Q: The target is a cullin N-terminal domain-containing protein from Nelumbo nucifera: MLFPDQVYNEVNEQLRDAVMSMIDQERKGGNINQALLKDVLDIYVEMGMDSMKYYEDFEVDMLKATAEYYSTKASQWIAINSYNDYMLKVDECLKQETNRASCYLHSSSKQKLLKVVEQELSMYAGELQENALTKDVLEMGKAYTNLEVGALKRENDKTT
The starting design is a 92-residue minibinder: MSRSERKERIRKKMKKLISGVDDLEYSFEKEKTDDGKTKFTVTVVANGITFVLTVDSDDDDDDDDDDDEALIWLLLLAVAIAQLQAAENAQQ

Predicted complex (target, then binder):
């Protein structure tokens, strides 16, 4: 009997690599087709039917790559930036990752994604800098985790 | 969820994705092996990406709908990969 797992296993590595490459390019400032990426990630959800198993398999890899990306960025930025300049970079990252989760990730990923980002950006600072920096990063992440989609939609509704 | 409802949802997803694909081809071969099993070989080409799947079936199963669903998933994934790779190449 043909089963989606056999088909999925045959092509999953290529699919995952393509998706992760697009996310990486967006993090580096490139433009990507977000609508296409959303449609592809919806396929992961649809393949699981009543289960999120295929999407969650992707999500594990996406969160791991996110942690590696921001661990590297944190170590680079801590070495050369003042406290205030570092916090501006943290704010920008949390905003970008919030938008990313809203634009094409499944809704269950937002909290997990933002938790990873704030942990990586605060963990390195805790090793090299005072506890106040770590607390401020965590509080900033909490604010973005509570951000409602309606605030973003309200700005778009001004023209209608 | 019935099989008919699930197939219709998958077809709608496929229709949305294939709107950007110019070349979609597939072939299907069925071969009976010496041990009484049926071997299916599916070849799908989309946007220059070729996928070949060979699956052995117990073949006395009346679940041809499972085979159709697996083919639809393969086509959907092949189209998704081809479109993502095309988008990636446009940025190089």
């Amino acid at each position: 009997m043909l089963f989606p797992d056999q088909v999925y296993n045959e092509v999953n590595e290529q699919l995952r690599d393509a998706v992760m490459s697009m996310i990486d390019q967006e993090r580096k400032g490139g433009n990507i087709n977000q609508a296409l990426l959303k449609d592809v990630l919806d396929i992961y959800v649809e393949m699981g039917m009543d289960s999120m198993k295929y999407y969650e398999d992707f999500e594990v890899d996406m969160l791991k790559a996110t942690a590696e990306y921001y661990s590297t960025k944190a170590s680079q930025w801590i070495a050369i930036n003042s406290y205030n300049d570092y916090m501006l970079k943290v704010d920008e990252c949390l905003k970008q990752e919030t938008n990313r989760a809203s634009c094409y990730l499944h809704s269950s990923s937002k909290q997990k994604l933002l938790k990873v980002v704030e942990q990586e950006l605060s963990m390195y600072a805790g090793e090299l800098q005072e506890n106040a920096l770590t607390k401020d990063v965590l509080e900033m992440g909490k604010a973005y985790t509570n951000l409602e989609v309606g605030a973003l939609k309200r700005e778009n509704d001004k023209t209608t | 969820m019935s099989r008919s409802e699930r197939k219709e949802r998958i077809r709608k997803k496929m229709k949305k994705l294939i709107s950007g694909v110019d070349d979609l081809e597939y072939s299907f071969e069925k071969e009976k092996t010496d041990d009484g099993k049926t071997k299916f070989t599916v070849t799908v080409v989309a946007n220059g990406i070729t996928f070949v799947l060979t699956v052995d079936s117990d073949d006395d199963d009346d679940d041809d709908d499972d085979d159709d669903e697996a083919l639809i998933w393969l086509l959907l994934l092949a189209v998704a990969i081809a479109q993502l790779q095309a988008a990636e190449n446009a940025q190089q």
Where do they meet?

A: On a mostly helical face of the target. Binder helix 2 lies along its hydrophobic V7, V11, L15, L36, V40 and I43, while helix 1 faces its acidic D39, D42 and E46. All structures and binding effects here are computed and await experimental confirmation.

Q: Do the replacements R6M, V55Y and I81M together make a weaker binder?

A: Yes, it is predicted to be much weaker, so the parent, our best design so far, stays. These positions originally touch target M49 (helix 1), L2 (strand 3) and Q14 and L15 (helix 2). The variant has no reliable pose, so no single cause can be identified.

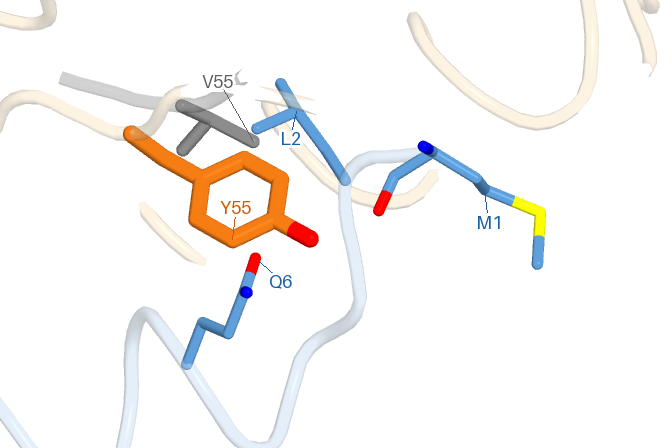
V55Y, overlaid on the parent's pose near target M1, L2 and Q6, with the old side chain gray, the new orange and target residues blue. Here and below, any dashes link polar atoms that lie close in one sampled model; some don't hold up in repeat predictions, and the text doesn't count them.

Q: Is I81W alone neutral for binding?

A: No, it is predicted to be detrimental. Isoleucine rests against target Q14 and L15, whereas the tryptophan design cannot be placed confidently. The ring may be too bulky.

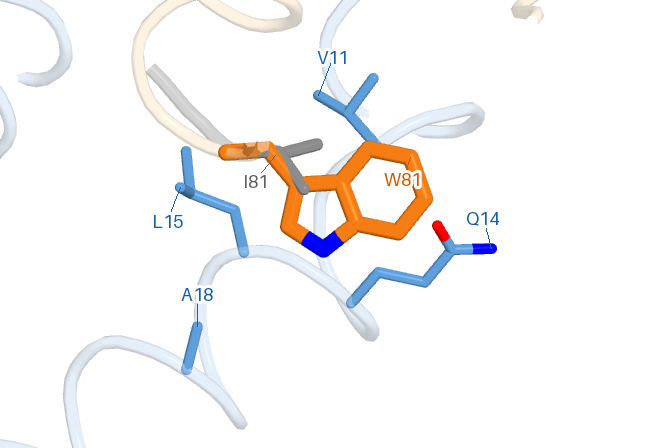
I81W beside target V11, Q14, L15 and A18.

Q: Do R9Y, D67W and A80D strengthen or weaken the complex?

A: They greatly weaken the modelled complex, and its pose becomes uncertain. Helix 1 gives up R9's salt bridge to target E46. In helix 2, a large ring replaces an aspartate grazing target L2, and a charge replaces the alanine against V40. Any could contribute.

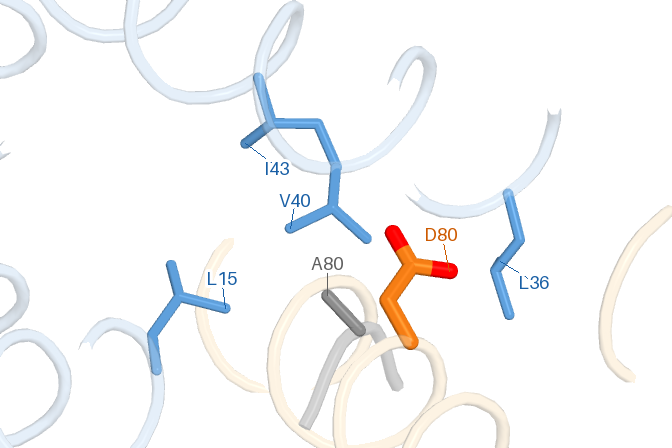
A80D beside target L15, L36, V40 and I43.

Q: Does K13M favour or disfavour binding?

A: It strongly favours predicted binding and becomes the parent. In helix 1, lysine forms a salt bridge with target D42 and touches E46. Methionine keeps E46 and reaches I43, suggesting that nonpolar packing is worth more here than the charge pair. Binder D58 also gains a hydrogen bond to target Q6.

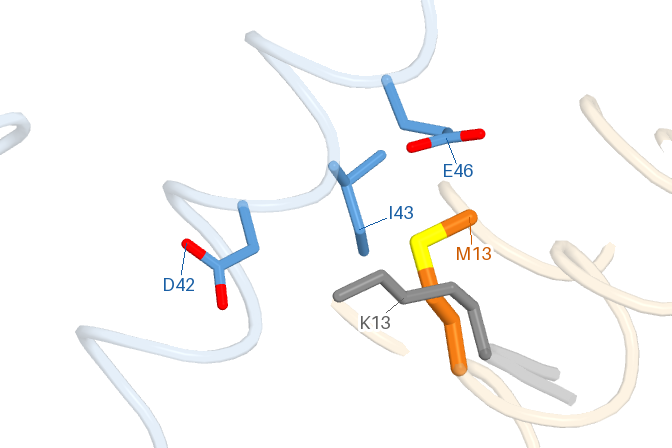
K13M beside target D42, I43 and E46.

Q: How would you rate G20R with I81T?

A: Harmful, the prediction says. Where glycine has no steady contact, arginine reaches from helix 1 to target A35 and L36 and pairs with D39. Threonine keeps isoleucine's contacts with target Q14 and L15. These contacts don't explain the decline.

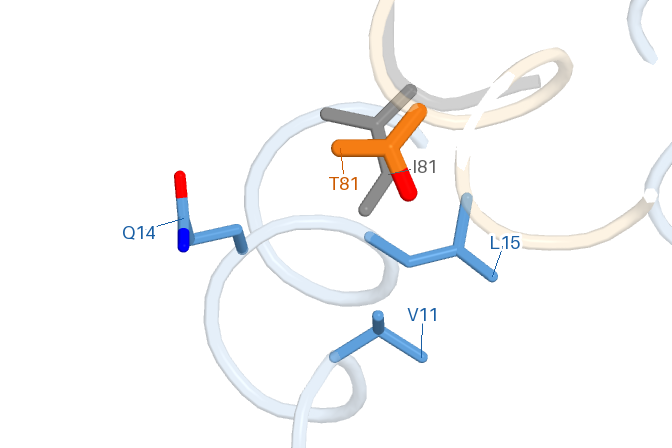
I81T beside target V11, Q14 and L15.

Q: Does binding go down after R3L?

A: No, predicted binding stays about level, and the parent is kept. This helix 1 arginine only brushes target M1, and leucine has no lasting contact. Binder D58's bond to target Q6 disappears at little apparent cost.

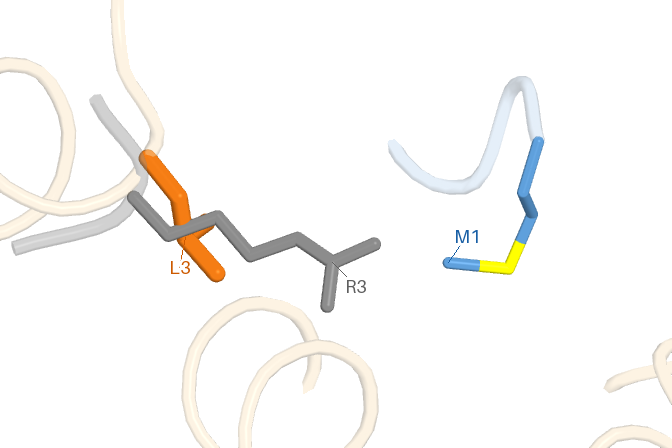
R3L near target M1.

Q: Do L76R and I81P make a weaker binder?

A: Yes, far weaker by prediction, with no dependable pose. Arginine puts a charge where leucine meets target I43. Proline, replacing the isoleucine against target Q14 and L15, lacks the backbone NH that helix 2 needs. Either could be responsible.

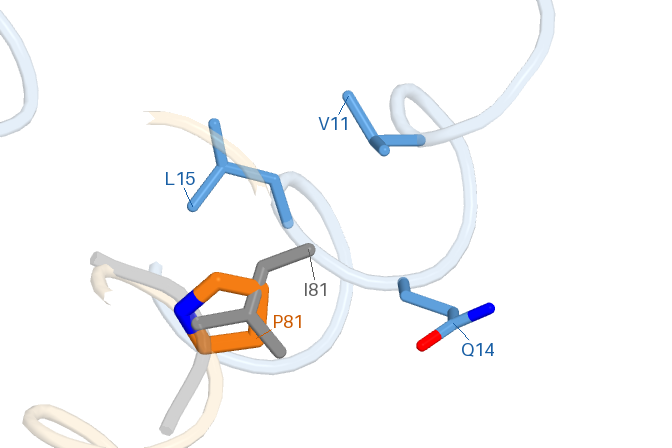
I81P beside target V11, Q14 and L15.

Q: Is L84V a neutral change?

A: No, it is computed to be detrimental. From helix 2, leucine reaches target A18, V19, M22, L36 and V40. The shorter valine lets go of V19 and V40, and binder A80 loses V40 too. Valine probably fills this hydrophobic patch less well.

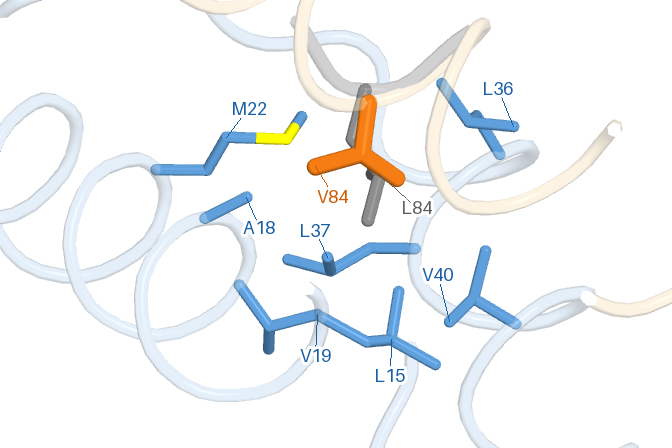
L84V among target A18, V19, M22, L36 and V40.

Q: Do K16M and F51Y strengthen or weaken the complex?

A: They weaken it in the prediction. Methionine in helix 1 only skims target D39, with which lysine forms a salt bridge. Tyrosine in strand 3 keeps phenylalanine's contact with target Q14 and adds a hydrogen bond. The lost bridge is a plausible cause, but isn't tested alone.

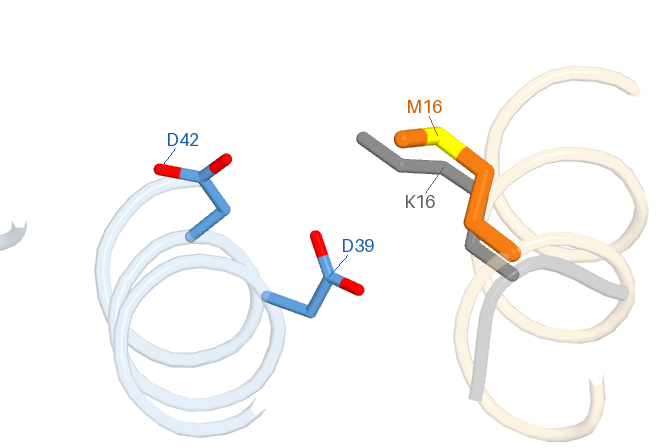
K16M beside target D39 and D42.

Q: Does D56T favour or disfavour binding?

A: Neither, as modelled, so the parent stays. The strand 3 aspartate hardly reaches target Q6, and threonine makes no steady contact, so this side chain seems to contribute little.

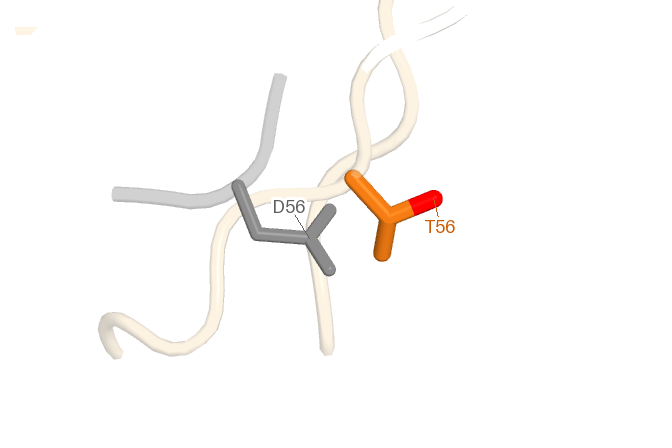
D56T, with no target residue close enough to draw.

Q: How would you rate W73Y?

A: It is expected to harm binding. Both rings reach from helix 2 to target E46 and M47, so the contacts leave the reason open. Tryptophan's broader surface may cover them better.

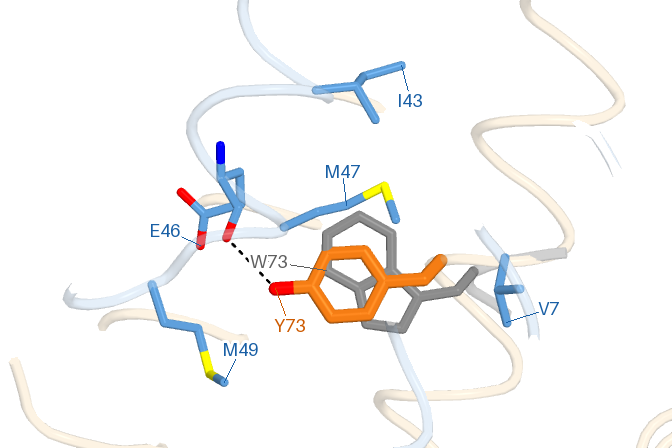
W73Y near target I43, E46, M47 and M49.

Q: Does binding go down after S57A and Q91R?

A: No, it is predicted to hold roughly level, and neither is kept. In strand 3, serine grazes target Q6, while alanine touches F3. In helix 2, arginine preserves glutamine's hydrogen bond to the target's N31 backbone and trades I32 for a bond to Q25, with no clear net benefit.

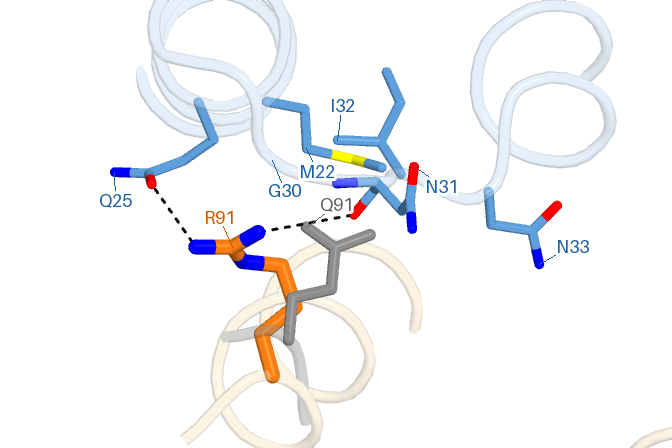
Q91R near target Q25, N31 and I32.

Q: Do D58E and L84V make a weaker binder?

A: Yes, computed binding is weaker. The longer loop glutamate loses aspartate's bond to target Q6. Valine retains leucine's partners this time, though binder A80 again loses target V40. Since L84V is unfavourable alone, it is the likelier cause, perhaps through looser packing.

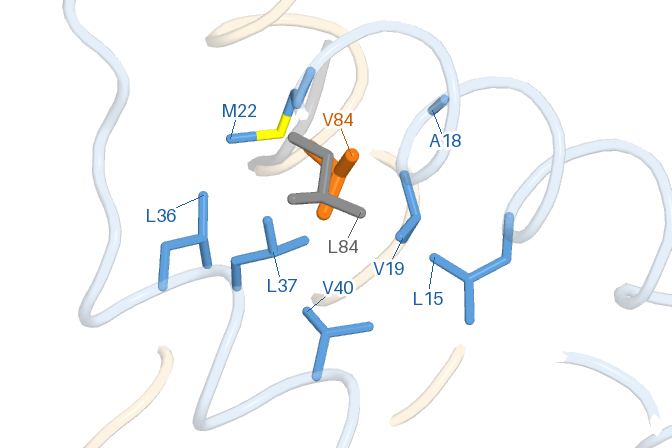
L84V among target A18, V19, M22, L36 and V40.

Q: Is A80T with I81T neutral?

A: No, the pair is predicted to be beneficial and becomes the parent. The pose shifts. Position 80 moves from target V40 to L15, A18 and V19, while position 81 leaves Q14 and L15 and only brushes A18. Binder I10 gains target E46 and M47. The benefit may come from this reseating, and neither replacement is isolated.

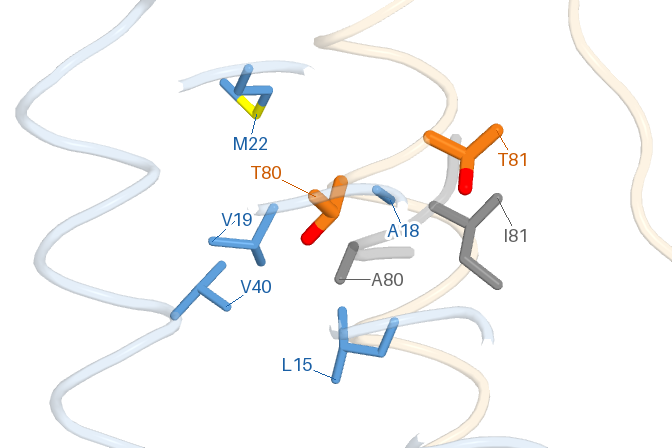
A80T and I81T near target L15, A18, V19 and V40, with the old binder overlaid on the new pose.

Q: Do M1H and Q83V strengthen or weaken the complex?

A: They weaken the predicted complex sharply. Neither residue at binder position 1 holds a target contact, and valine in helix 2 touches target L36 as glutamine does. However, the pose shifts and binder I10 loses target E46 and M47, which may account for the drop.

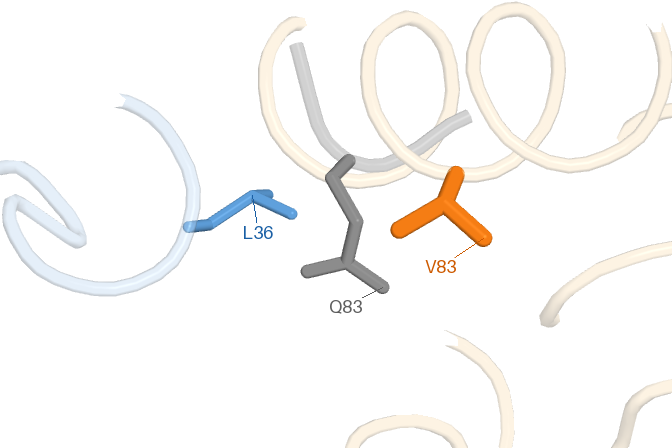
Q83V beside target L36, with the old binder overlaid on the new pose.

Q: Do R6H, L53F and Q91R favour or disfavour binding?

A: They favour it in the model and are carried forward. Histidine keeps arginine's contact with target M49, adds M47, and hydrogen-bonds to E46's side chain and backbone. Strand 3's position 53 loses its faint touch on target V11, and position 91 goes from target G30 to skimming Q25. Histidine looks the likeliest contributor, but isn't tested alone.

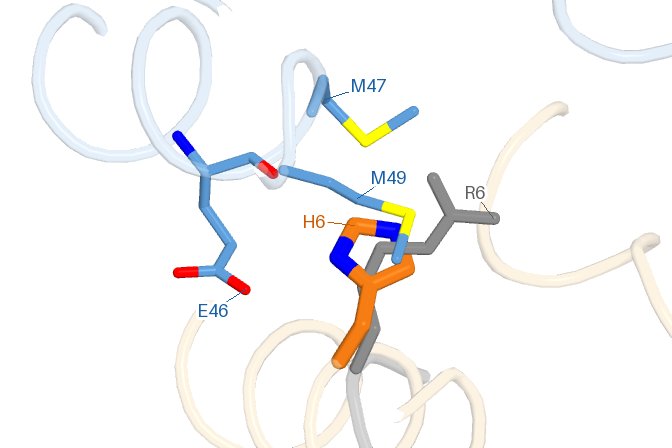
R6H beside target E46, M47 and M49.

Q: Which design is best overall?

A: That last one, carrying R6H, K13M, L53F, A80T, I81T and Q91R. It has a confidently modelled interface and is predicted to bind far better than the start.

Its sequence is: MSRSEHKERIRKMMKKLISGVDDLEYSFEKEKTDDGKTKFTVTVVANGITFVFTVDSDDDDDDDDDDDEALIWLLLLAVTTAQLQAAENARQ

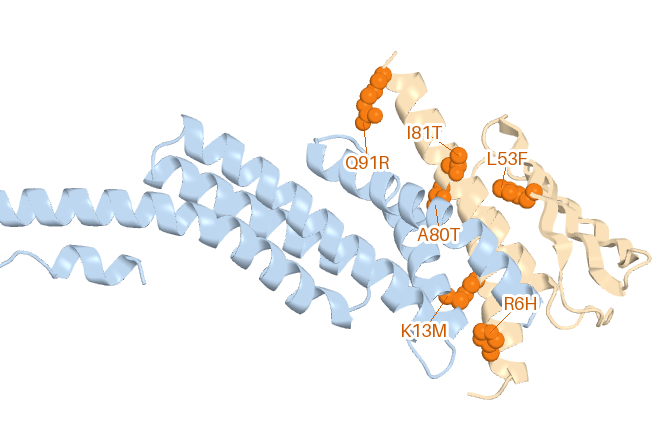
The final complex, with the target pale blue, the binder pale orange and the changed side chains as orange spheres.

Q: What does this target want from a binder?

A: The predictions favour a largely hydrophobic helix 2. In the final pose, W73 lies against target Y8, L15, Y44, M47 and Y54, L76 against V40 and I43, L77 against V11 and L15, and L84 against A18 and M22. Compact threonines suit 80 and 81 as a pair.

On helix 1, they favour methionine at 13 against target I43, the best-supported single gain. R9 and K16 supply positive charges for target E46 and D39, and H6 offers hydrogen bonds to E46.

They disfavour smaller side chains at 73 and 84 and tryptophan at 81. On evidence from combined replacements only, also avoid charges at 76 and 80, proline within helix 2, and losing the salt bridges at 9 and 16.